The target was a protein of the YdeI/OmpD-associated family from Actinomycetota, with this sequence: MAGDLPTLTLADAADWDAWLAANPESPGAWLVIAKKSSTMRTPSYAETVEVALCHGWIDSQARRHDDDSYRQRYTPRRRRSPWSQTNRATAERLIAEARMRPAGLAQVEAAKADGRWEQP

Its binding site lay across a set of strands and the neighboring loops and helices, a surface rich in arginine, lysine and other polar residues. The binder was a 120-residue nanobody, numbered sequentially along the chain, which started as: QVQLVESGGGMVQPGGSLRLSCAASGFTLSNYSMSWVRRAPGKGPEWVSDINYHDGATYYADSVKGRFTISRDNAKNTLYLQMNSLKPEDTALYYCVKLEIIDGYLIESWGQGTQVTVSS

In silico complex, binder last:
Amino acid sequence: MAGDLPTLTLADAADWDAWLAANPESPGAWLVIAKKSSTMRTPSYAETVEVALCHGWIDSQARRHDDDSYRQRYTPRRRRSPWSQTNRATAERLIAEARMRPAGLAQVEAAKADGRWEQP
Amino acid sequence: QVQLVESGGGMVQPGGSLRLSCAASGFTLSNYSMSWVRRAPGKGPEWVSDINYHDGATYYADSVKGRFTISRDNAKNTLYLQMNSLKPEDTALYYCVKLEIIDGYLIESWGQGTQVTVSS
């Protein structure tokens, strides 16, 4: 579909959260994430995963960006996308913390309804 | 140790077809988003296609969209690129690439490449 998703340079997890809330129909985005050795201010990978799960999005491919950063592709989770044990655990914690958004909750409920939540 | 071995290249006339294979060893291919990258003579690397690990969704550069199909066979631990309607512009050394993020670092593994030559 889109071979040229937007590349976003965001200061923190709150900016990522706001972007996802404002762009529910987007087919995806690349996030610029600072490498461990860099002092560049970006959300951490872990923060971007959590925020994405809250909105029903998931990480996939990483790519080179520059000396200080790499790019991480995020897309909406597809209806049949499998759920890893790690992502299920993270989602359960986010639900318990009341951080899941309606779109993220809908993805969890769909996975429970069709048996994906019970997969190993 | 990670190894990626590409094969299936060769000489073909414009309009012809080839199927490239990438045999992976040292890791389970379906756990990673995999990509094809090509290098034309005298040019830098050009991303061609990738496939998401979690749902198998595929992405293509505009220059190959509709002509190339990325796929994988998890039982054989092999990534494929079906190339149809080949053009002289597709002449390049084609590489299978694994990208992963380990502890904030982008780690790239490349095969040796397989040559595709399209000429009349």
């Amino acid at each position: 579909m889109a071979g040229d998703l937007p590349t976003l340079t965001l200061a923190d997890a709150a900016d990522w959260d706001a972007w996802l809330a404002a762009n529910p129909e987007s087919p995806g985005a690349w996030l610029v994430i600072a490498k461990k050795s860099s002092t560049m201010r970006t959300p951490s990978y872990a923060e971007t995963v959590e925020v994405a799960l809250c909105h029903g999005w998931i990480d996939s491919q990483a790519r080179r960006h520059d000396d200080d950063s790499y790019r991480q592709r995020y897309t909406p989770r597809r209806r049949r996308s499998p759920w890893s044990q790690t992502n299920r655990a993270t989602a359960e914690r986010l639900i318990a913390e009341a951080r899941m958004r309606p779109a993220g909750l809908a993805q969890v409920e769909a996975a429970k309804a069709d048996g994906r939540w019970e997969q190993p | 140790q990670v190894q990626l071995v590409e094969s299936g290249g060769g000489m073909v006339q414009p309009g012809g077809s080839l199927r490239l294979s990438c045999a992976a060893s040292g890791f389970t291919l379906s756990n990673y988003s995999m990509s094809w990258v090509r290098r034309a003579p005298g040019k830098g690397p050009e991303w061609v296609s990738d496939i998401n690990y979690h749902d198998g969704a595929t992405y293509y550069a505009d220059s190959v969209k509709g002509r190339f199909t990325i796929s994988r066979d998890n039982a054989k631990n092999t990534l494929y690129l079906q190339m149809n309607s080949l053009k002289p512009e597709d002449t390049a050394l084609y590489y299978c690439v694994k990208l992963e993020i380990i502890d904030g670092y982008l780690i790239e593994s490349w095969g040796q490449g397989t040559q595709v030559t399209v000429s009349s």

The structures were computed, and every ranking rests on a predicted interface rather than a measured affinity. At the outset, the binder's CDR1 loop touched target Q61, CDR2 reached target S60, R73 and R78, and CDR3 lay against target K36, R64 and Y70.

The first design swapped Y to E at position 59, where the CDR2 tyrosine rested against target R73. It ranked worse than the start and could not be placed reliably. Although glutamate offered a complementary charge, the arginine may have been better served by a broad ring.

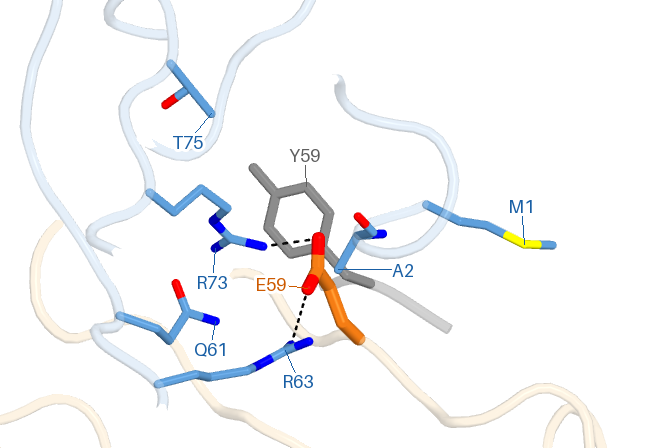
Y to E at position 59 near target R63 and R73, with the old side chain gray, the new one orange and target residues blue. Throughout, dashed lines are the polar contacts of just the one model drawn; only those that persist from model to model count as bonds in the text.

In CDR3, L to D at position 99 replaced a leucine that only grazed target Q61, A62 and R63. The swap was predicted to stabilize the complex and was carried forward. D99 hydrogen-bonded to target Q61, and binder Y105 gained contacts with target K35 and S37. A small polar group probably suited the glutamine better than a hydrocarbon did.

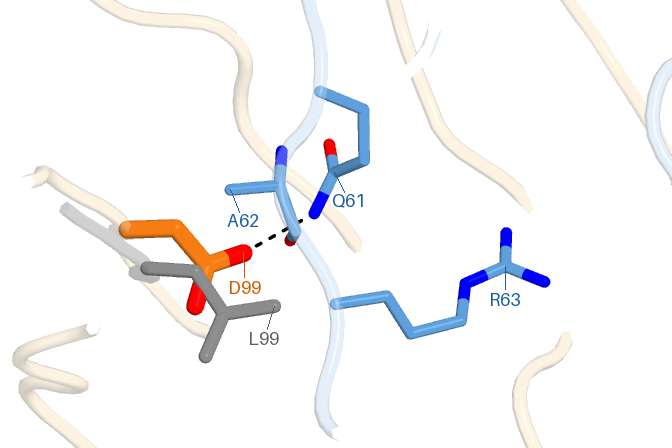
L to D at position 99, with target Q61, A62 and R63.

The CDR1 serine lying against target Q61 was changed next, S to N at position 33. The ranking hardly moved, and serine stayed. Asparagine bonded to the backbone of target S60, but binder H54 lost its hydrogen bond to target S81, so gain and loss may have cancelled.

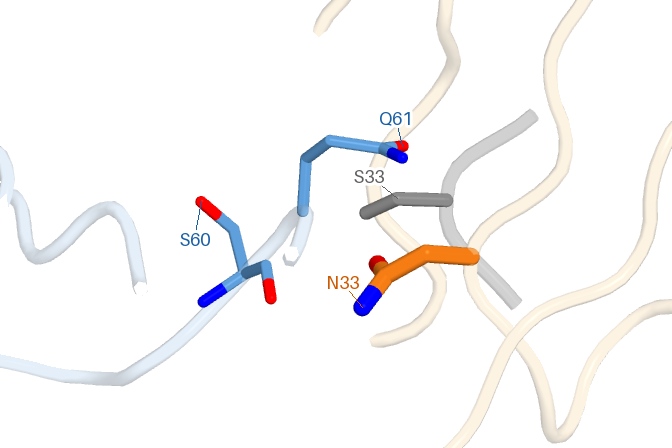
S to N at position 33, beside target S60 and Q61.

Y to D at position 105 removed a ring that touched target K35, K36 and S37 and a hydrogen bond to the S37 backbone. This design ranked better and became the best design so far. D105 lay against target K36 and bonded to its backbone, though binder D103 lost its salt bridge to that lysine. The neighboring lysines plausibly favored an acid here.

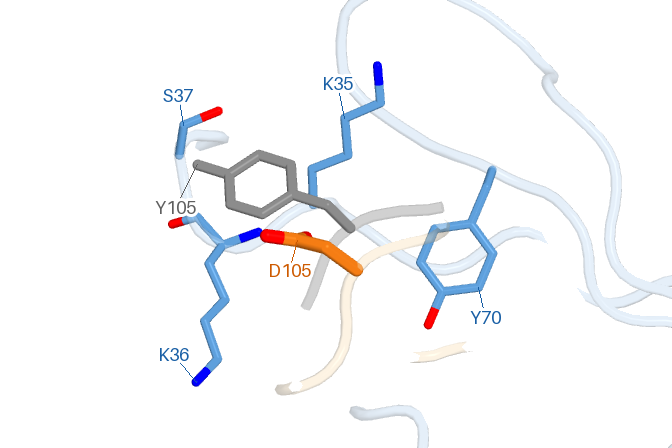
Y to D at position 105, with target K35, K36 and S37.

Reversing that charge, D to K at position 105 replaced the aspartate held against target K36. The result ranked far worse. Lysine found no lasting partner, probably because the target's lysines repelled it.

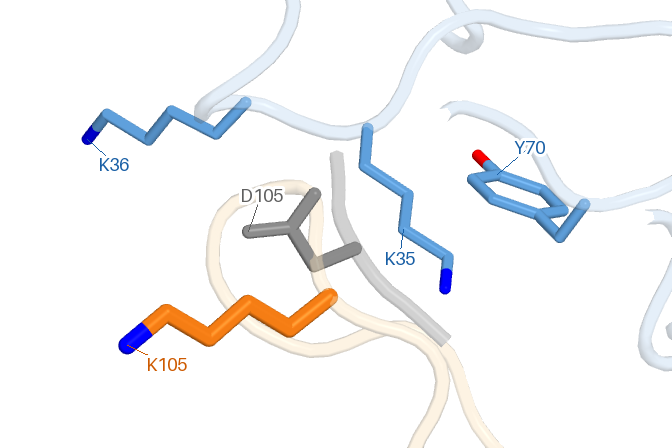
D to K at position 105, near target K35 and K36.

G to V at position 104 added a side chain to a residue whose backbone hydrogen-bonded to target Y70. It was predicted to destabilize the complex greatly, and no dependable binding arrangement emerged. A branched, nonpolar group may have fitted poorly in this part of the loop.

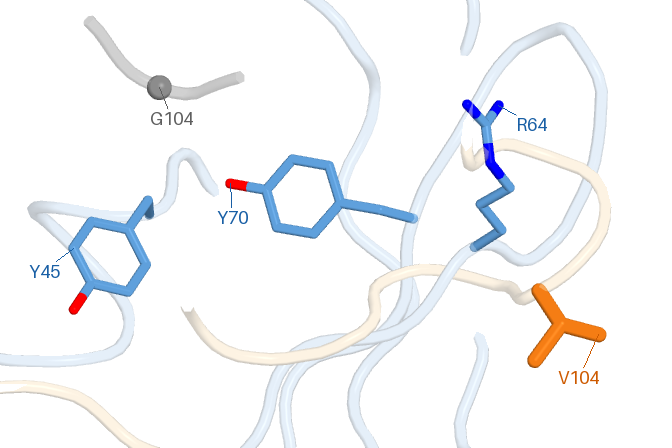
G to V at position 104, laid onto the earlier pose beside target Y45, R64 and Y70.

Binder D50 touched target Q61 and formed salt bridges with target R63 and R73. With D to Q at position 50, the design ranked far worse and its placement became uncertain. A neutral amide cannot form salt bridges, which suggests that the charge anchored CDR2.

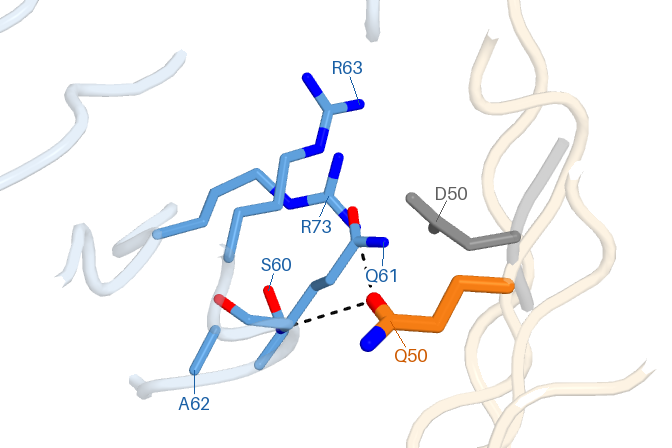
D to Q at position 50, with target Q61, R63 and R73.

H to Q at position 54 altered a residue that leaned on target I58 and hydrogen-bonded to target S81 and the D59 backbone. It ranked worse. Glutamine kept the I58 and backbone contacts and traded S81 for bonds to target D59 and N87, but binder N52 lost its bonds to target S60 and R73. That disturbance may have outweighed the local gains.

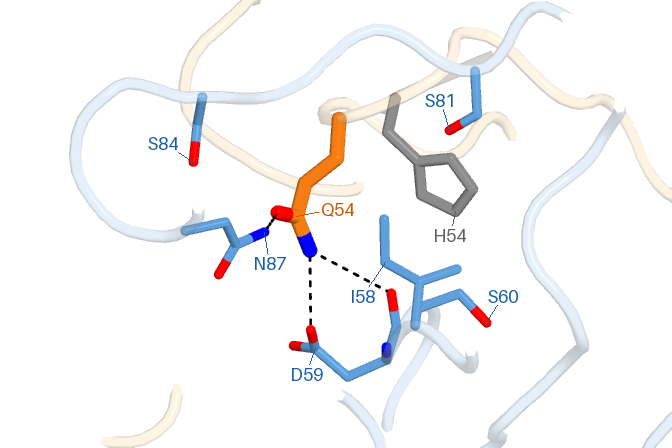
H to Q at position 54, among target I58, D59, S81 and N87.

Another design, D to F at position 105, replaced the aspartate bonded to the backbone of target K36. A large destabilization was predicted. Phenylalanine still touched the lysine but made no hydrogen bond, suggesting that contact alone could not substitute for a polar, negative group.

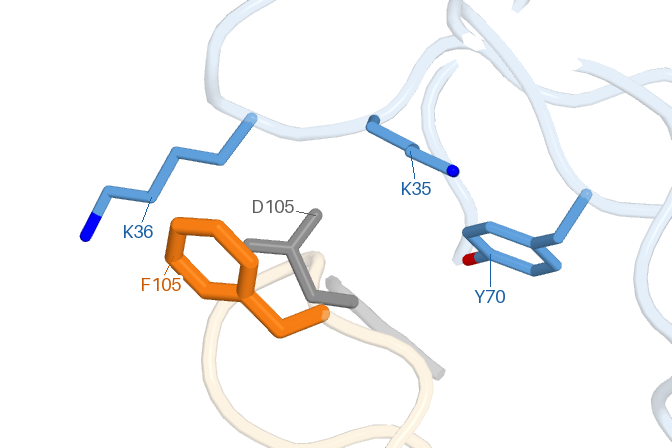
D to F at position 105, beside target K35 and K36.

H to R at position 54, G to L at position 104 and E to W at position 108 came together. On the target, the histidine had contacted I58, D59 and S81, the glycine had bonded to Y70, and the glutamate had paired with R64. The design ranked far worse, with no trustworthy placement. No swap was isolated, though leucine at 104 echoed the earlier valine.

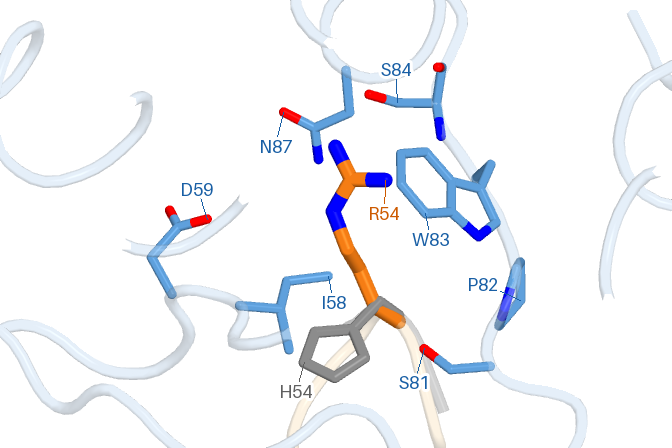
H to R at position 54, overlaid on the earlier pose near target I58, D59 and S81.

I to M at position 101 changed a side chain nestled against target Y45 and Y70. This was predicted to destabilize the complex severely. Methionine reached only Y70, and hydrogen bonds from binder N52 and G104 were lost. Isoleucine's branched shape apparently mattered beyond its hydrophobicity.

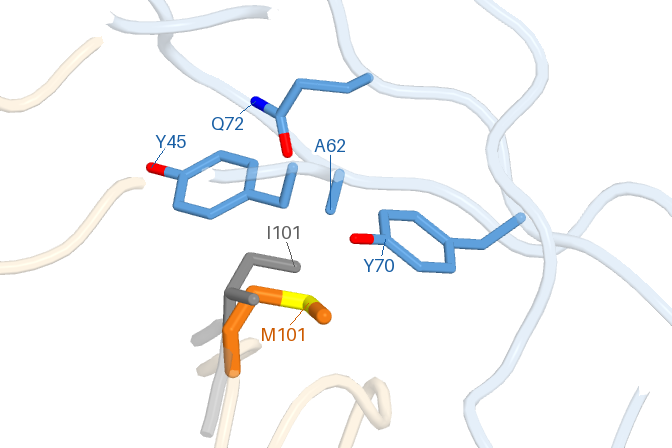
I to M at position 101, with target Y45 and Y70.

Y to P at position 59 removed the tyrosine, which by then touched target A2 as well as R73. The design ranked worse. Proline scarcely reached R73, while binder N52 lost its hydrogen bonds and binder D55 its salt bridge to target R78. Its constrained backbone may have shifted CDR2.

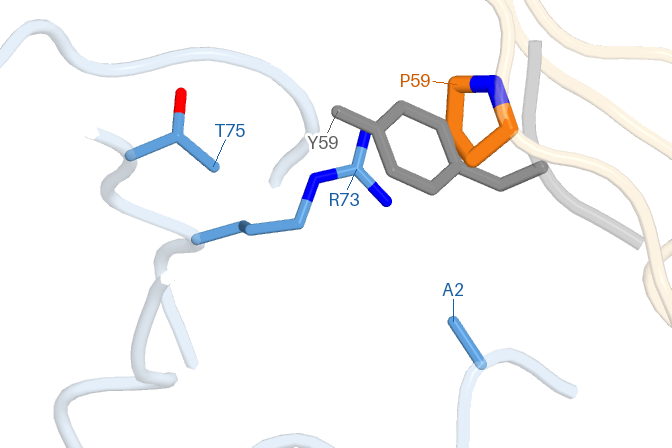
Y to P at position 59, near target A2 and R73.

In the best design so far, binder S33 touched target Q61 and bonded to the backbone of target S60. Swapping S to L at position 33 ranked far worse. Leucine contacted both residues without that bond, which asparagine had supplied, so polarity seemed to count here.

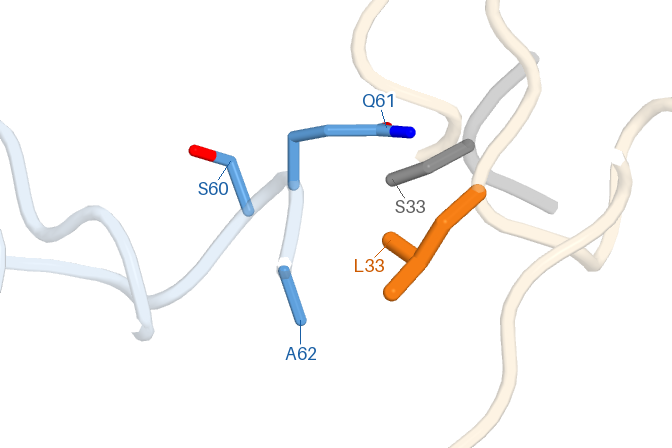
S to L at position 33, with target S60, Q61 and A62.

One design combined H to R at position 54, D to W at position 105 and L to I at position 106. The old residues had met, respectively, the target's I58 patch, its K36, and its A62 to R64 stretch along with Y70. The complex was predicted to be much less stable, and its geometry was unresolved. Losing the acid at 105 probably contributed, given the single swaps there.

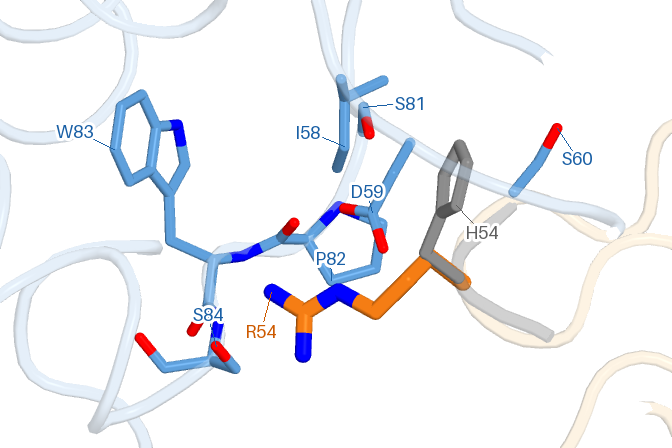
H to R at position 54, superimposed on the earlier pose with target I58, D59 and S81.

Within CDR2, N to D at position 52 accompanied H to Y at position 54 and D to Q at position 55. The originals had bonded to target S60 and R73, D59 and S81, and R78, respectively. This combination ranked worse. All three positions still touched the target, but those bonds gave way to one from binder Q55 to target S81. The thinner polar network was the likely cost.

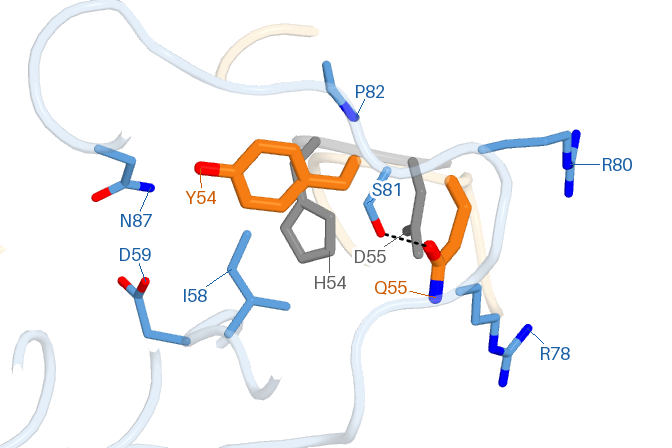
H to Y at position 54 and D to Q at position 55, with target I58, R78 and S81.

S to G at position 33, D to K at position 99 and I to Y at position 101 replaced residues that bonded to target S60, bonded to target Q61, and lay against target Y45 and Y70, respectively. Together they ranked far worse and gave no reliable structure. Positive charge near target R63 or extra bulk at 101 might have been responsible.

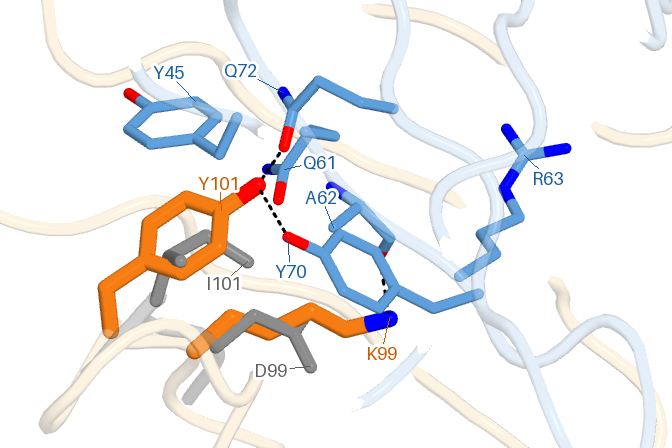
I to Y at position 101 and D to K at position 99, near target Y45, Q61 and Y70.

Next came S to M at position 33, S to D at position 35 and L to I at position 106. Binder S33 had bonded to target S60, binder S35 had skimmed target Q61, and the leucine had covered target A62 to R64 and Y70. The swaps were predicted to destabilize the complex. Methionine touched target S60 to A62 without a hydrogen bond, aspartate remained peripheral, and isoleucine missed target R64. Either loss could have mattered.

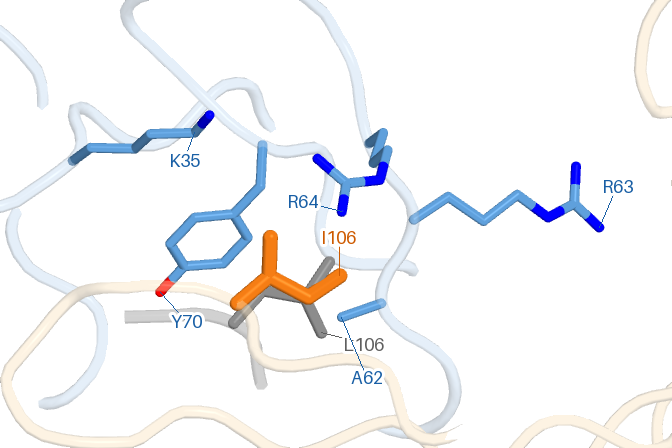
L to I at position 106, with target A62, R63, R64 and Y70.

S to Q at position 35 was joined by D to S at position 99 and G to N at position 104. Beforehand, the serine had hardly reached target Q61, the aspartate had bonded to it, and the glycine backbone had bonded to target Y70. The design ranked better, and all three swaps were kept. Q35 settled against target Q61, and S99 preserved the bond to it. N104 retained the Y70 bond, touched target S44 and added hydrogen bonds to the backbones of target A34 and Y45. Binder D103 regained its salt bridge to target K36, while binder D50 and E108 lost theirs to target R63 and R64. Asparagine's amide may explain the contrast with valine, but the credit could not be assigned to one swap.

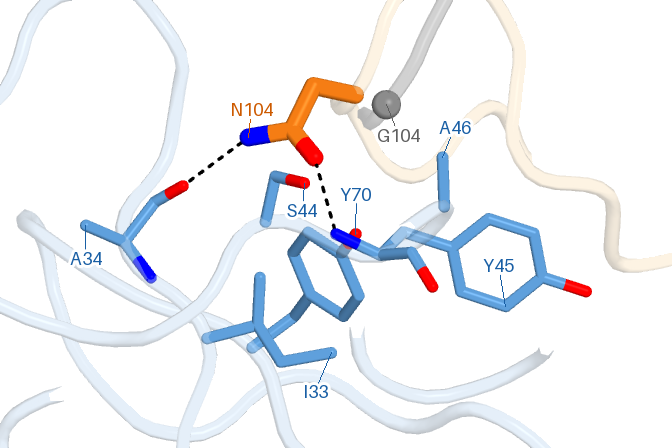
G to N at position 104, among target A34, S44, Y45 and Y70.

E to Q at position 108 neutralized a residue that no longer held a consistent target contact. Predicted stability was essentially unchanged, and glutamate was retained. Glutamine merely brushed target A62, and although binder S99 lost its bond to target Q61, position 108 seemed to matter little in this setting.

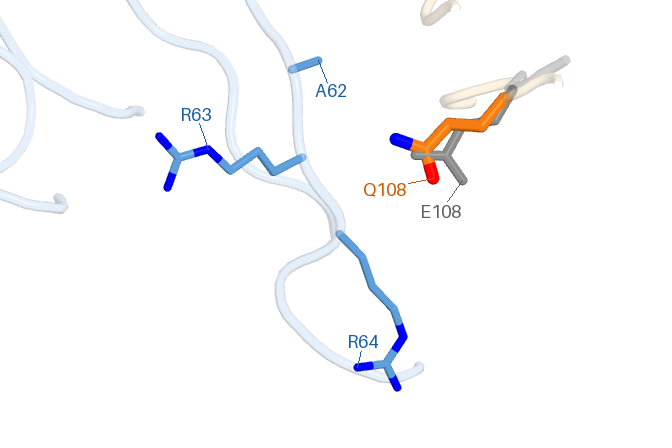
E to Q at position 108, near target A62, R63 and R64.

The best design overall differed from the start by Q35, S99, N104 and D105. It ranked far better than the start, with a confidently predicted interface, and had this sequence: QVQLVESGGGMVQPGGSLRLSCAASGFTLSNYSMQWVRRAPGKGPEWVSDINYHDGATYYADSVKGRFTISRDNAKNTLYLQMNSLKPEDTALYYCVKSEIIDNDLIESWGQGTQVTVSS

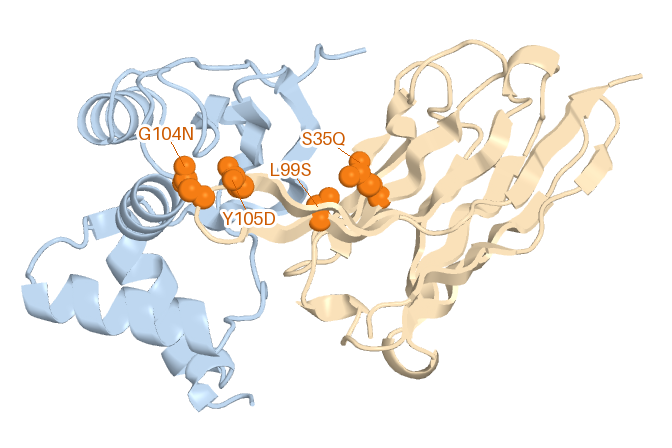
The final complex, with the target pale blue, the binder pale orange and side chains that differ from the start as orange spheres.

The predictions favored a binder that met this basic surface with well-placed acids: D50 against target R73 and D105 against target K36, with D55 and D103 supplying further salt bridges. Around target S60 and Q61, they favored small hydrogen-bonding residues at binder positions 33 and 99, accompanied by glutamine at 35. Shape appeared important for I101 against the target's tyrosines, Y59 against target R73 and H54 against target I58. Asparagine at 104, tested only in combination, offered a way to engage the target's backbone. The predictions disfavored nonpolar replacements at 33, 104 and 105, positive charge beside the target's lysines, removal of the charge at 50, and swaps that loosened the hydrogen bonds of CDR2.